Interviewer: The starting design is a nanobody against a DUF600 family protein from Kribbella, possibly one domain of it.

Target: MLEQSSEQLTEIGAAMLRAAPPGWRLLRLSATGAAGMIGTDLEIDMGDGSTDVSNTIERAGRIACDLLRAEMYQPGKGTWYNASFIVDPDSRIEAEFDYDRRPFGEQATDDLLREDQEVYPRDNELLPDWHPTKALD

Starting nanobody: QVQLQESGGGLVQSGGSLRLSCAASRNDISFDAMGWYRQAPGNQRELVASITSDGSTDYVDSVKGRFTISRDIAENTVYLQMNSLNPEDTAVYYCKGERDLFRISLFYWGKGTQVTVSS

Co-folded model of the target and the binder:
């Protein structure tokens, strides 16, 4: 659980809850980002055993994801590419952050990744091997 | 590539007014929303005002009645009229443009303009 970004995490959880239809059992949000681009996918497990994938969170939640990426940026260490947020009926939110998988389901273009490196620079040794700006020894 | 450029910041006495402008470098990109954020030293960047393409506005409580957001859709420009300024309004003000594509949003940030309100 990441305490230093609680306002944005709270808004992400709130956006997930606002998207939940009656009868939901578990909310799973996948967020992905590079530069100023944010994508989200929401999966809703329903009490009847079905999974609803027809919607995602509203714009306010994607704004919160963008701000969270900025807040979690550390000079030389960049920020996360992918995140997973899980909300249960007790209104607890759990978050996991991924710095290593190519964003947008591995579909991010090299140009987008170069732009992300300009905005949120990582030291070369912290770049994943697939990154287009990675300098090899 | 679209760049946002803020102008109109500066130093003003308490009780004064400023008008911020933010123009996109190209007019061929249609934004679903534009807005203003601000960041004072030691604080997180906060929403000040936003305006959607249908004209809906939103303001942080501390500026309601004092600040007015407007936009010129044809010129891809957003404005912030700031009246009755006080020292707590001192911050770097950032312009933001937004495009929404169902499951994806694209956020464009300006580089910011300093607003300083002296007592």
């Amino acid at each position: 659980m990441l305490e230093q970004s609680s306002e944005q995490l709270t808004e992400i959880g709130a956006a997930m809850l606002r998207a939940a239809p009656p009868g939901w059992r578990l909310l799973r949000l996948s967020a992905t980002g590079a530069a100023g681009m944010i994508g989200t996918d929401l999966e809703i497990d329903m009490g009847d055993g079905s999974t609803d994938v027809s919607n995602t969170i509203e714009r306010a939640g994607r704004i919160a994801c963008d701000l969270l990426r900025a807040e979690m940026y550390q000079p030389g260490k960049g920020t996360w590419y992918n995140a997973s947020f899980i909300v249960d009926p007790d209104s607890r939110i759990e978050a996991e952050f991924d710095y290593d998988r190519r964003p947008f389901g591995e579909q991010a273009t090299d140009d987008l990744l170069r732009e992300d490196q300009e905005v949120y620079p990582r030291d070369n040794e912290l770049l994943p091997d697939w990154h287009p700006t990675k300098a090899l020894d | 590539q679209v760049q946002l450029q803020e102008s109109g910041g500066g130093l003003v006495q308490s009780g004064g007014s400023l008008r911020l402008s933010c123009a996109a470098s190209r007019n061929d990109i249609s934004f679903d929303a534009m807005g203003w954020y601000r960041q004072a030293p030691g604080n997180q960047r906060e929403l000040v005002a936003s305006i959607t393409s249908d004209g809906s506005t939103d303001y942080v409580d501390s500026v309601k009645g004092r600040f007015t957001i407007s936009r010129d859709i044809a010129e891809n420009t957003v404005y912030l009229q700031m009246n009755s300024l006080n020292p707590e309004d001192t911050a770097v003000y950032y312009c933001k443009g937004e495009r929404d594509l169902f499951r994806i949003s694209l956020f464009y940030w300006g580089k910011g303009t300093q607003v300083t309100v002296s007592s």

With each chain numbered sequentially, how does the binder sit?

Designer: Mostly through CDR3. The backbones of its Arg103, Ser105 and Phe107 hydrogen-bond to target Thr40, Ile38 and Gly36, along a strand and its adjoining loop. Binder Ile104 and Leu106 rest on target Met37. On a target helix, Arg59 and Arg62 form salt bridges with binder Glu98 and Asp100, respectively, while Asp66 and Glu71 hydrogen-bond to framework Trp109 and Gln44. Plausible as they may be, all the structures and binding effects here are computed, not measured.

Interviewer: The first candidate is F102G+R103P, in CDR3. What happens?

Designer: It is predicted to be neutral, so the start remains the baseline. Pro103 keeps the backbone bond to target Thr40 but gives up arginine's salt bridge to Asp41 and its contacts with Val53 and Thr56. Gly102 replaces a ring that only grazes the target, and its backbone bonds to target Arg62. Either those arginine contacts matter little or the changes offset each other.

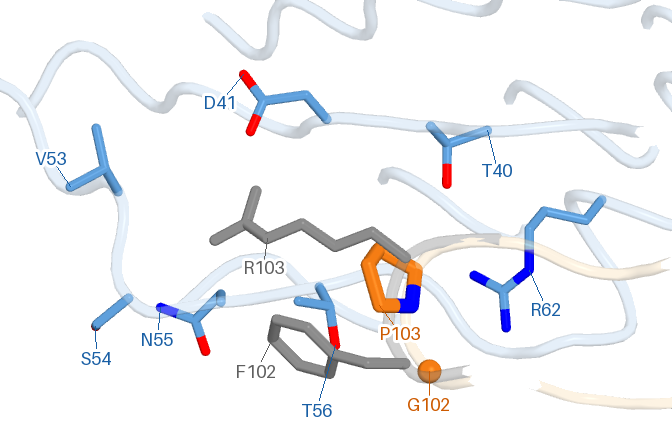
F102G+R103P near target Thr40, Asp41, Thr56 and Arg62, with old side chains gray, new ones orange and target residues blue. Each close-up shows one of several predicted models, with close polar atoms joined by dashes; the text follows the consensus of the predictions, so the two can differ.

Interviewer: What about D100Q+S105F?

Designer: That is a large predicted loss, with no reliable pose. In the baseline, both Asp100 and Ser105 engage target Arg62. Removing a charge and replacing a small hydroxyl with a bulky ring could each disrupt that site, but the pair cannot separate them.

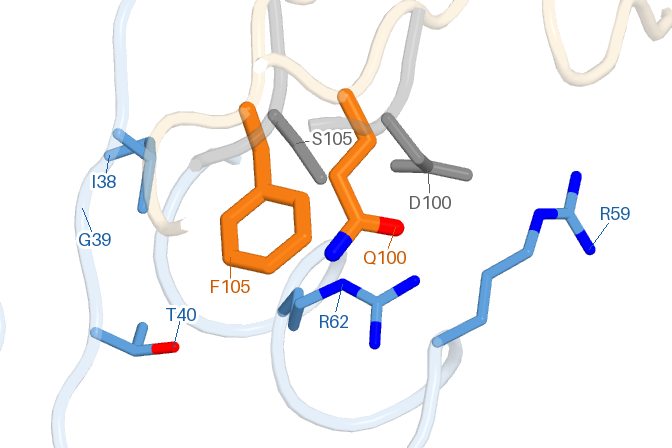
D100Q+S105F beside target Ile38, Arg59 and Arg62.

Interviewer: And F102L+R103P?

Designer: Predicted affinity is essentially unchanged. Proline again keeps only the backbone bond to target Thr40. Leu102 settles against target Arg62, and binder Ile104 reaches the target's own Phe104, while binder Asp100 and Ser105 lose some packing on the target arginines. It looks like an even trade, and the baseline stays.

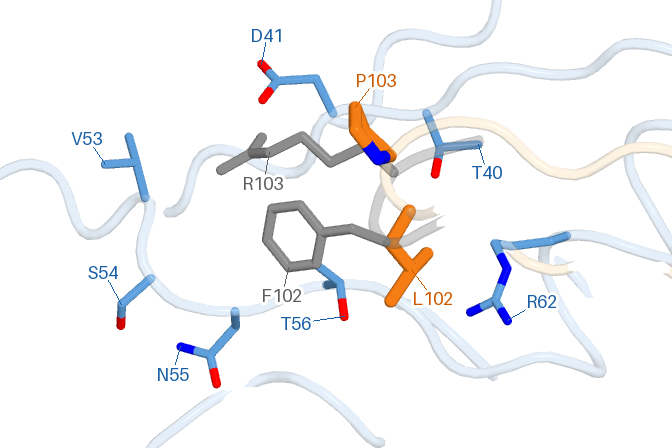
F102L+R103P with target Thr40, Asp41, Thr56 and Arg62.

Interviewer: How does S105Q fare alone?

Designer: It is expected to be a much weaker binder, and no dependable pose emerges. Ser105 sits against target Arg62 and hydrogen-bonds to it, while its backbone pairs with target Ile38. Glutamine can hydrogen-bond too, so I infer that it is too long for the space.

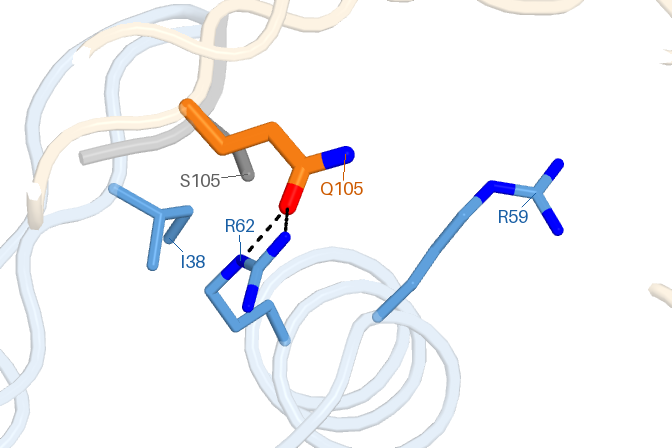
S105Q near target Ile38, Arg59 and Arg62.

Interviewer: What does D32Y+L106S do?

Designer: Predicted affinity decreases sharply, and the binder's placement becomes uncertain. Asp32, in CDR1, only brushes target Arg59, whereas Leu106 lies on target Met37. Serine would remove that hydrophobic cover, and tyrosine might crowd the interface. Either could be responsible.

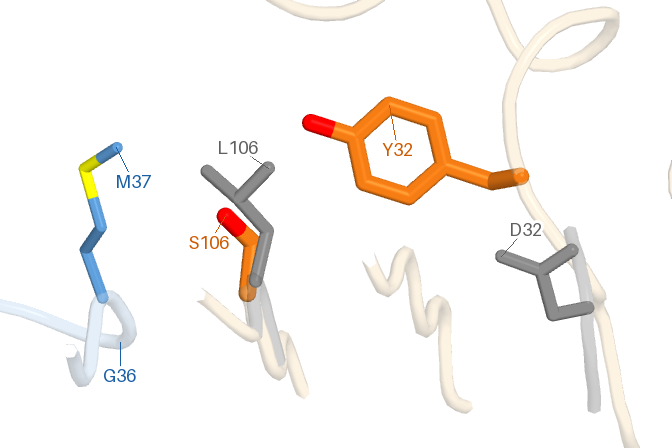
D32Y+L106S, with target Gly36 and Met37.

Interviewer: And L106F?

Designer: This is predicted to be beneficial, and it becomes the baseline. Phenylalanine lies against target Met37, as leucine does. With the partner unchanged, the likely reason is fit: a broad aromatic face suits methionine's flexible, sulfur-containing side chain.

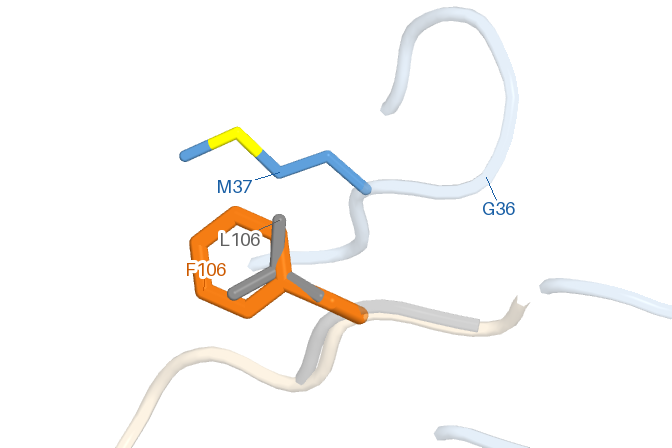
L106F beside target Gly36 and Met37.

Interviewer: What about I104D, on that baseline?

Designer: It is predicted to be strongly deleterious. Isoleucine's packing on target Met37 gives way to glancing contacts, and an added backbone bond from binder Arg103 to target Thr40 does not compensate. Aspartate probably pays for shedding water near a nonpolar surface without finding a firm charged partner.

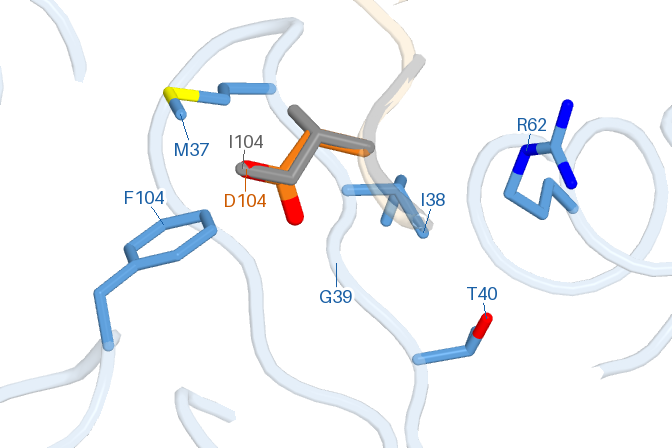
I104D among target Met37, Ile38, Gly39, Thr40, Arg62 and Phe104.

Interviewer: How about T52E+F102G?

Designer: Predicted affinity increases, and both substitutions carry forward. In CDR2, Thr52 scarcely reaches target Arg59, but the longer, negative glutamate forms a salt bridge with it. In this baseline, Phe102 leans on target Thr56 and makes a backbone bond to target Arg62; glycine keeps only the bond. The salt bridge is an appealing explanation, though neither substitution appears alone.

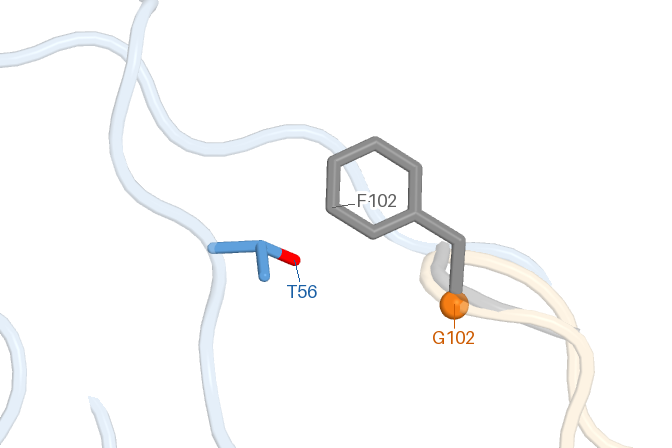
The F102G substitution beside target Thr56.

Interviewer: What comes of D32V+L101F?

Designer: A predicted gain, so both join the baseline. Val32 packs against target Arg59, which aspartate only skims, plausibly using the nonpolar stretch of arginine's side chain. Binder position 101, in CDR3, has no consistent target contact as leucine or phenylalanine. The contacts cannot show whether it contributes.

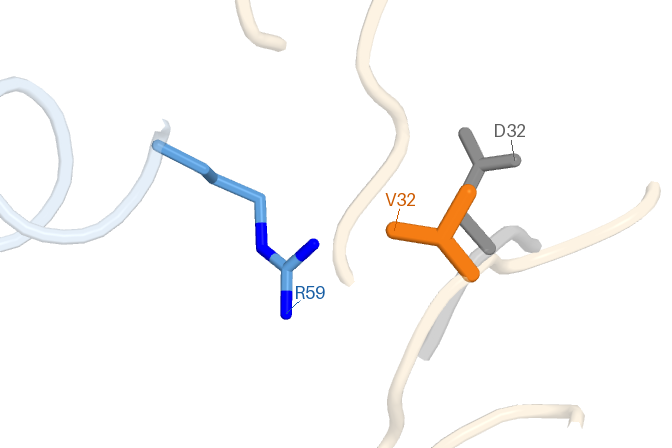
The D32V substitution next to target Arg59.

Interviewer: And I104S+S105D?

Designer: The predicted loss is large. Asp105 keeps the backbone bond to target Ile38 and forms a salt bridge with Arg62, but Ser104 no longer covers target Met37. The pose shifts: some new contacts appear, while binder Val32, Tyr37 and Gln44 lose their packing on the helix. A new salt bridge does not guarantee a predicted gain, although blame cannot be assigned within the pair.

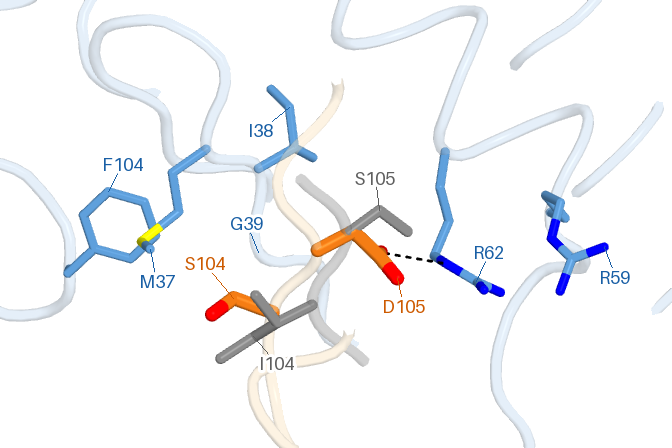
I104S+S105D near target Met37, Ile38, Arg62 and Phe104.

Interviewer: What happens with E98Q?

Designer: Predicted affinity falls steeply. Glutamine still touches target Arg59 but loses glutamate's salt bridge to it and the packing on target Ile63. Binder Asp100 also stops packing on Arg59, and Gly102 loses its bond to target Arg62. The two side chains have similar shapes, so the charge probably helps hold this part of CDR3 in place.

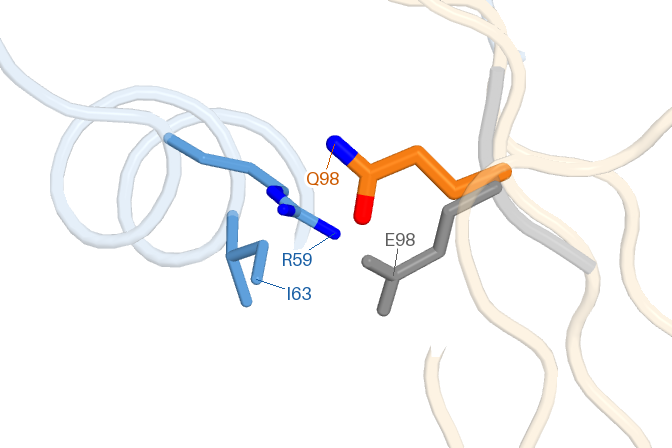
E98Q with target Arg59 and Ile63.

Interviewer: And F107L?

Designer: We expect a far weaker binder. Phe107 spans target Ile38 on the strand and Arg62, Ile63 and Asp66 on the helix. Leucine keeps the backbone bond to target Gly36 but loses Ile38 and Arg62, and framework Tyr37 comes off target Leu67. Hydrophobicity alone seems insufficient without the ring's reach.

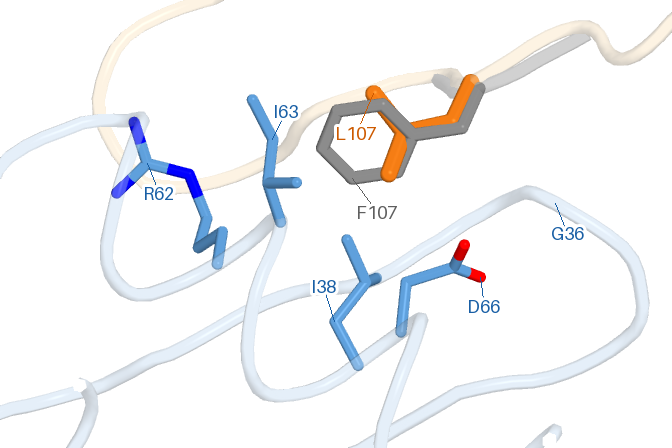
F107L among target Gly36, Ile38, Arg62, Ile63 and Asp66.

Interviewer: What about G102S?

Designer: The prediction is neutral, and the baseline keeps glycine. Serine makes the same bond to target Arg62, which comes from the backbone and needs no particular side chain.

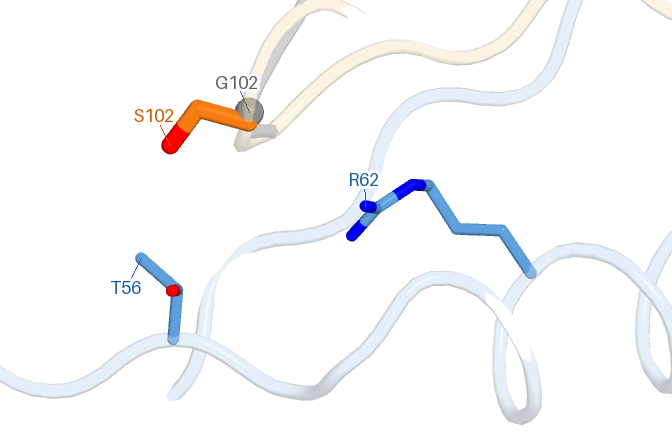
G102S near target Thr56 and Arg62.

Interviewer: How does I104L+F107H do?

Designer: It is predicted to be highly deleterious. Leu104 keeps target Met37 and adds target Phe104. His107 retains most of phenylalanine's contacts but not target Arg62. Binder Ser105 also lets go of that arginine, and Val32 leaves target Arg59. A smaller, more polar ring may suit this site poorly, but the leucine could contribute too.

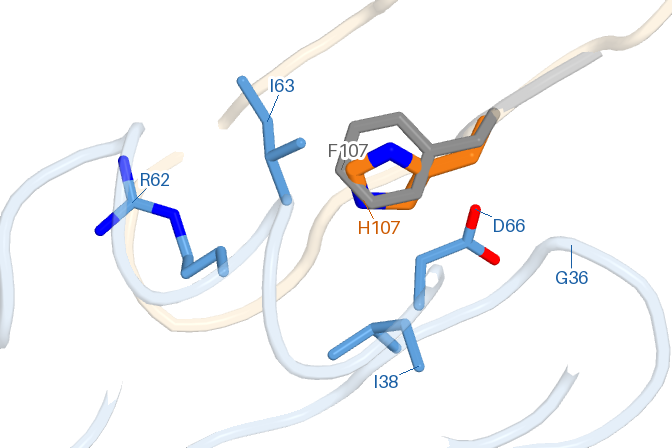
The F107H substitution with target Gly36, Ile38, Arg62, Ile63 and Asp66.

Interviewer: And G102D?

Designer: No appreciable change in predicted affinity, so glycine stays. The backbone bond to target Arg62 persists, but aspartate forms no salt bridge. Being near an arginine is apparently not enough for an acid to help.

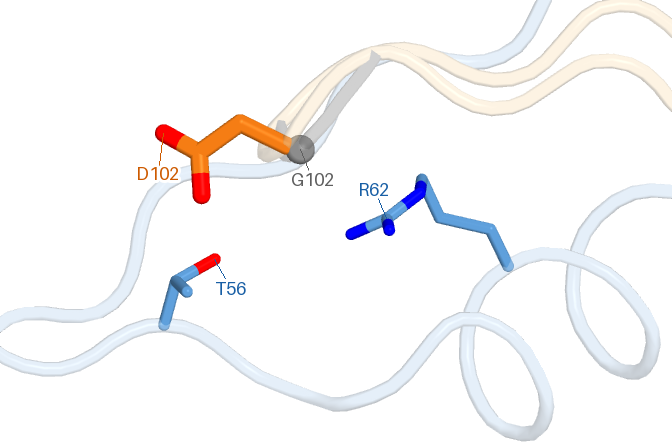
G102D beside target Thr56 and Arg62.

Interviewer: What about G102L+I104L?

Designer: That brings a large predicted loss. Leu102 loses the backbone bond to target Arg62, while Leu104 again contacts target Met37 and Phe104. Binder Asp100 gains a salt bridge to target Arg59, without rescuing the candidate. Leu102 is tolerated in the earlier pairing with R103P, and both candidates containing I104L fare badly. That casts suspicion on losing isoleucine's branching near the backbone, but does not isolate it.

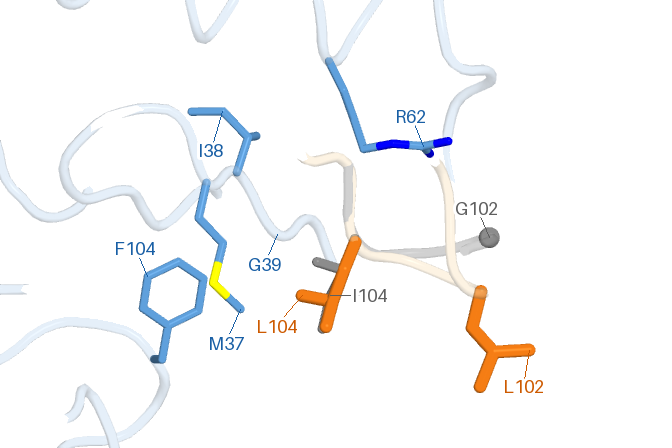
G102L+I104L near target Met37, Arg62 and Phe104.

Interviewer: And D100Q by itself?

Designer: Predicted affinity decreases, though less severely than with E98Q. Glutamine still lies against target Arg59, but the salt bridge to Arg62 becomes a hydrogen bond, and binder Tyr37 loses target Leu67. A neutral partner seems only a partial replacement for the charge.

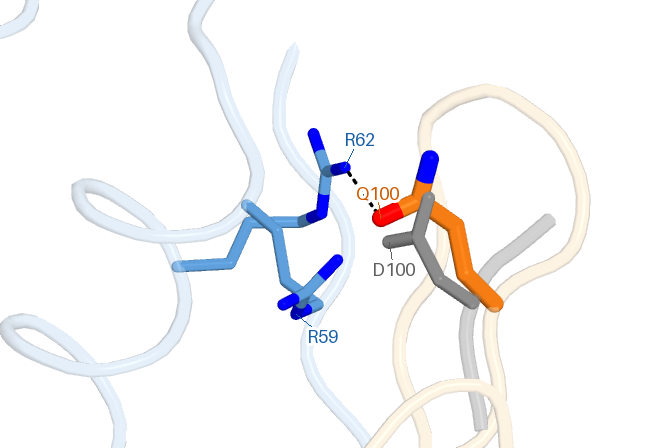
D100Q with target Arg59 and Arg62.

Interviewer: Which design comes out best overall?

Designer: The one carrying D32V+T52E+L101F+F102G+L106F. It has a confidently modelled interface and is expected to be a much stronger binder than the start.

Final nanobody: QVQLQESGGGLVQSGGSLRLSCAASRNDISFVAMGWYRQAPGNQRELVASIESDGSTDYVDSVKGRFTISRDIAENTVYLQMNSLNPEDTAVYYCKGERDFGRISFFYWGKGTQVTVSS

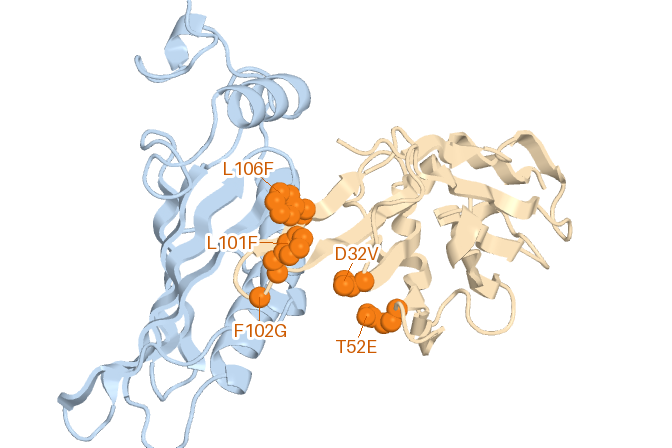
The final complex, with the target pale blue, the binder pale orange and side chains that differ from the start as orange spheres.

Interviewer: So what does this target want from a binder?

Designer: The predictions favor a CDR3 whose backbone pairs with target Gly36, Ile38 and Thr40. Along it, they favor isoleucine at 104 and phenylalanine at 106 over target Met37, a small serine at 105 against target Arg62, and phenylalanine at 107 bridging strand and helix.

They also favor acids at binder 98 and 100, facing target Arg59 and Arg62. Glu52 and Val32 add contacts with Arg59, though each arrives with another substitution. Binder 102 accepts glycine, serine or aspartate about equally, and proline can replace Arg103 in the pairings tried.

The changes to avoid, on these predictions, are neutralizing the acids at 98 and 100, enlarging 105, shrinking 107, or putting polar side chains over target Met37.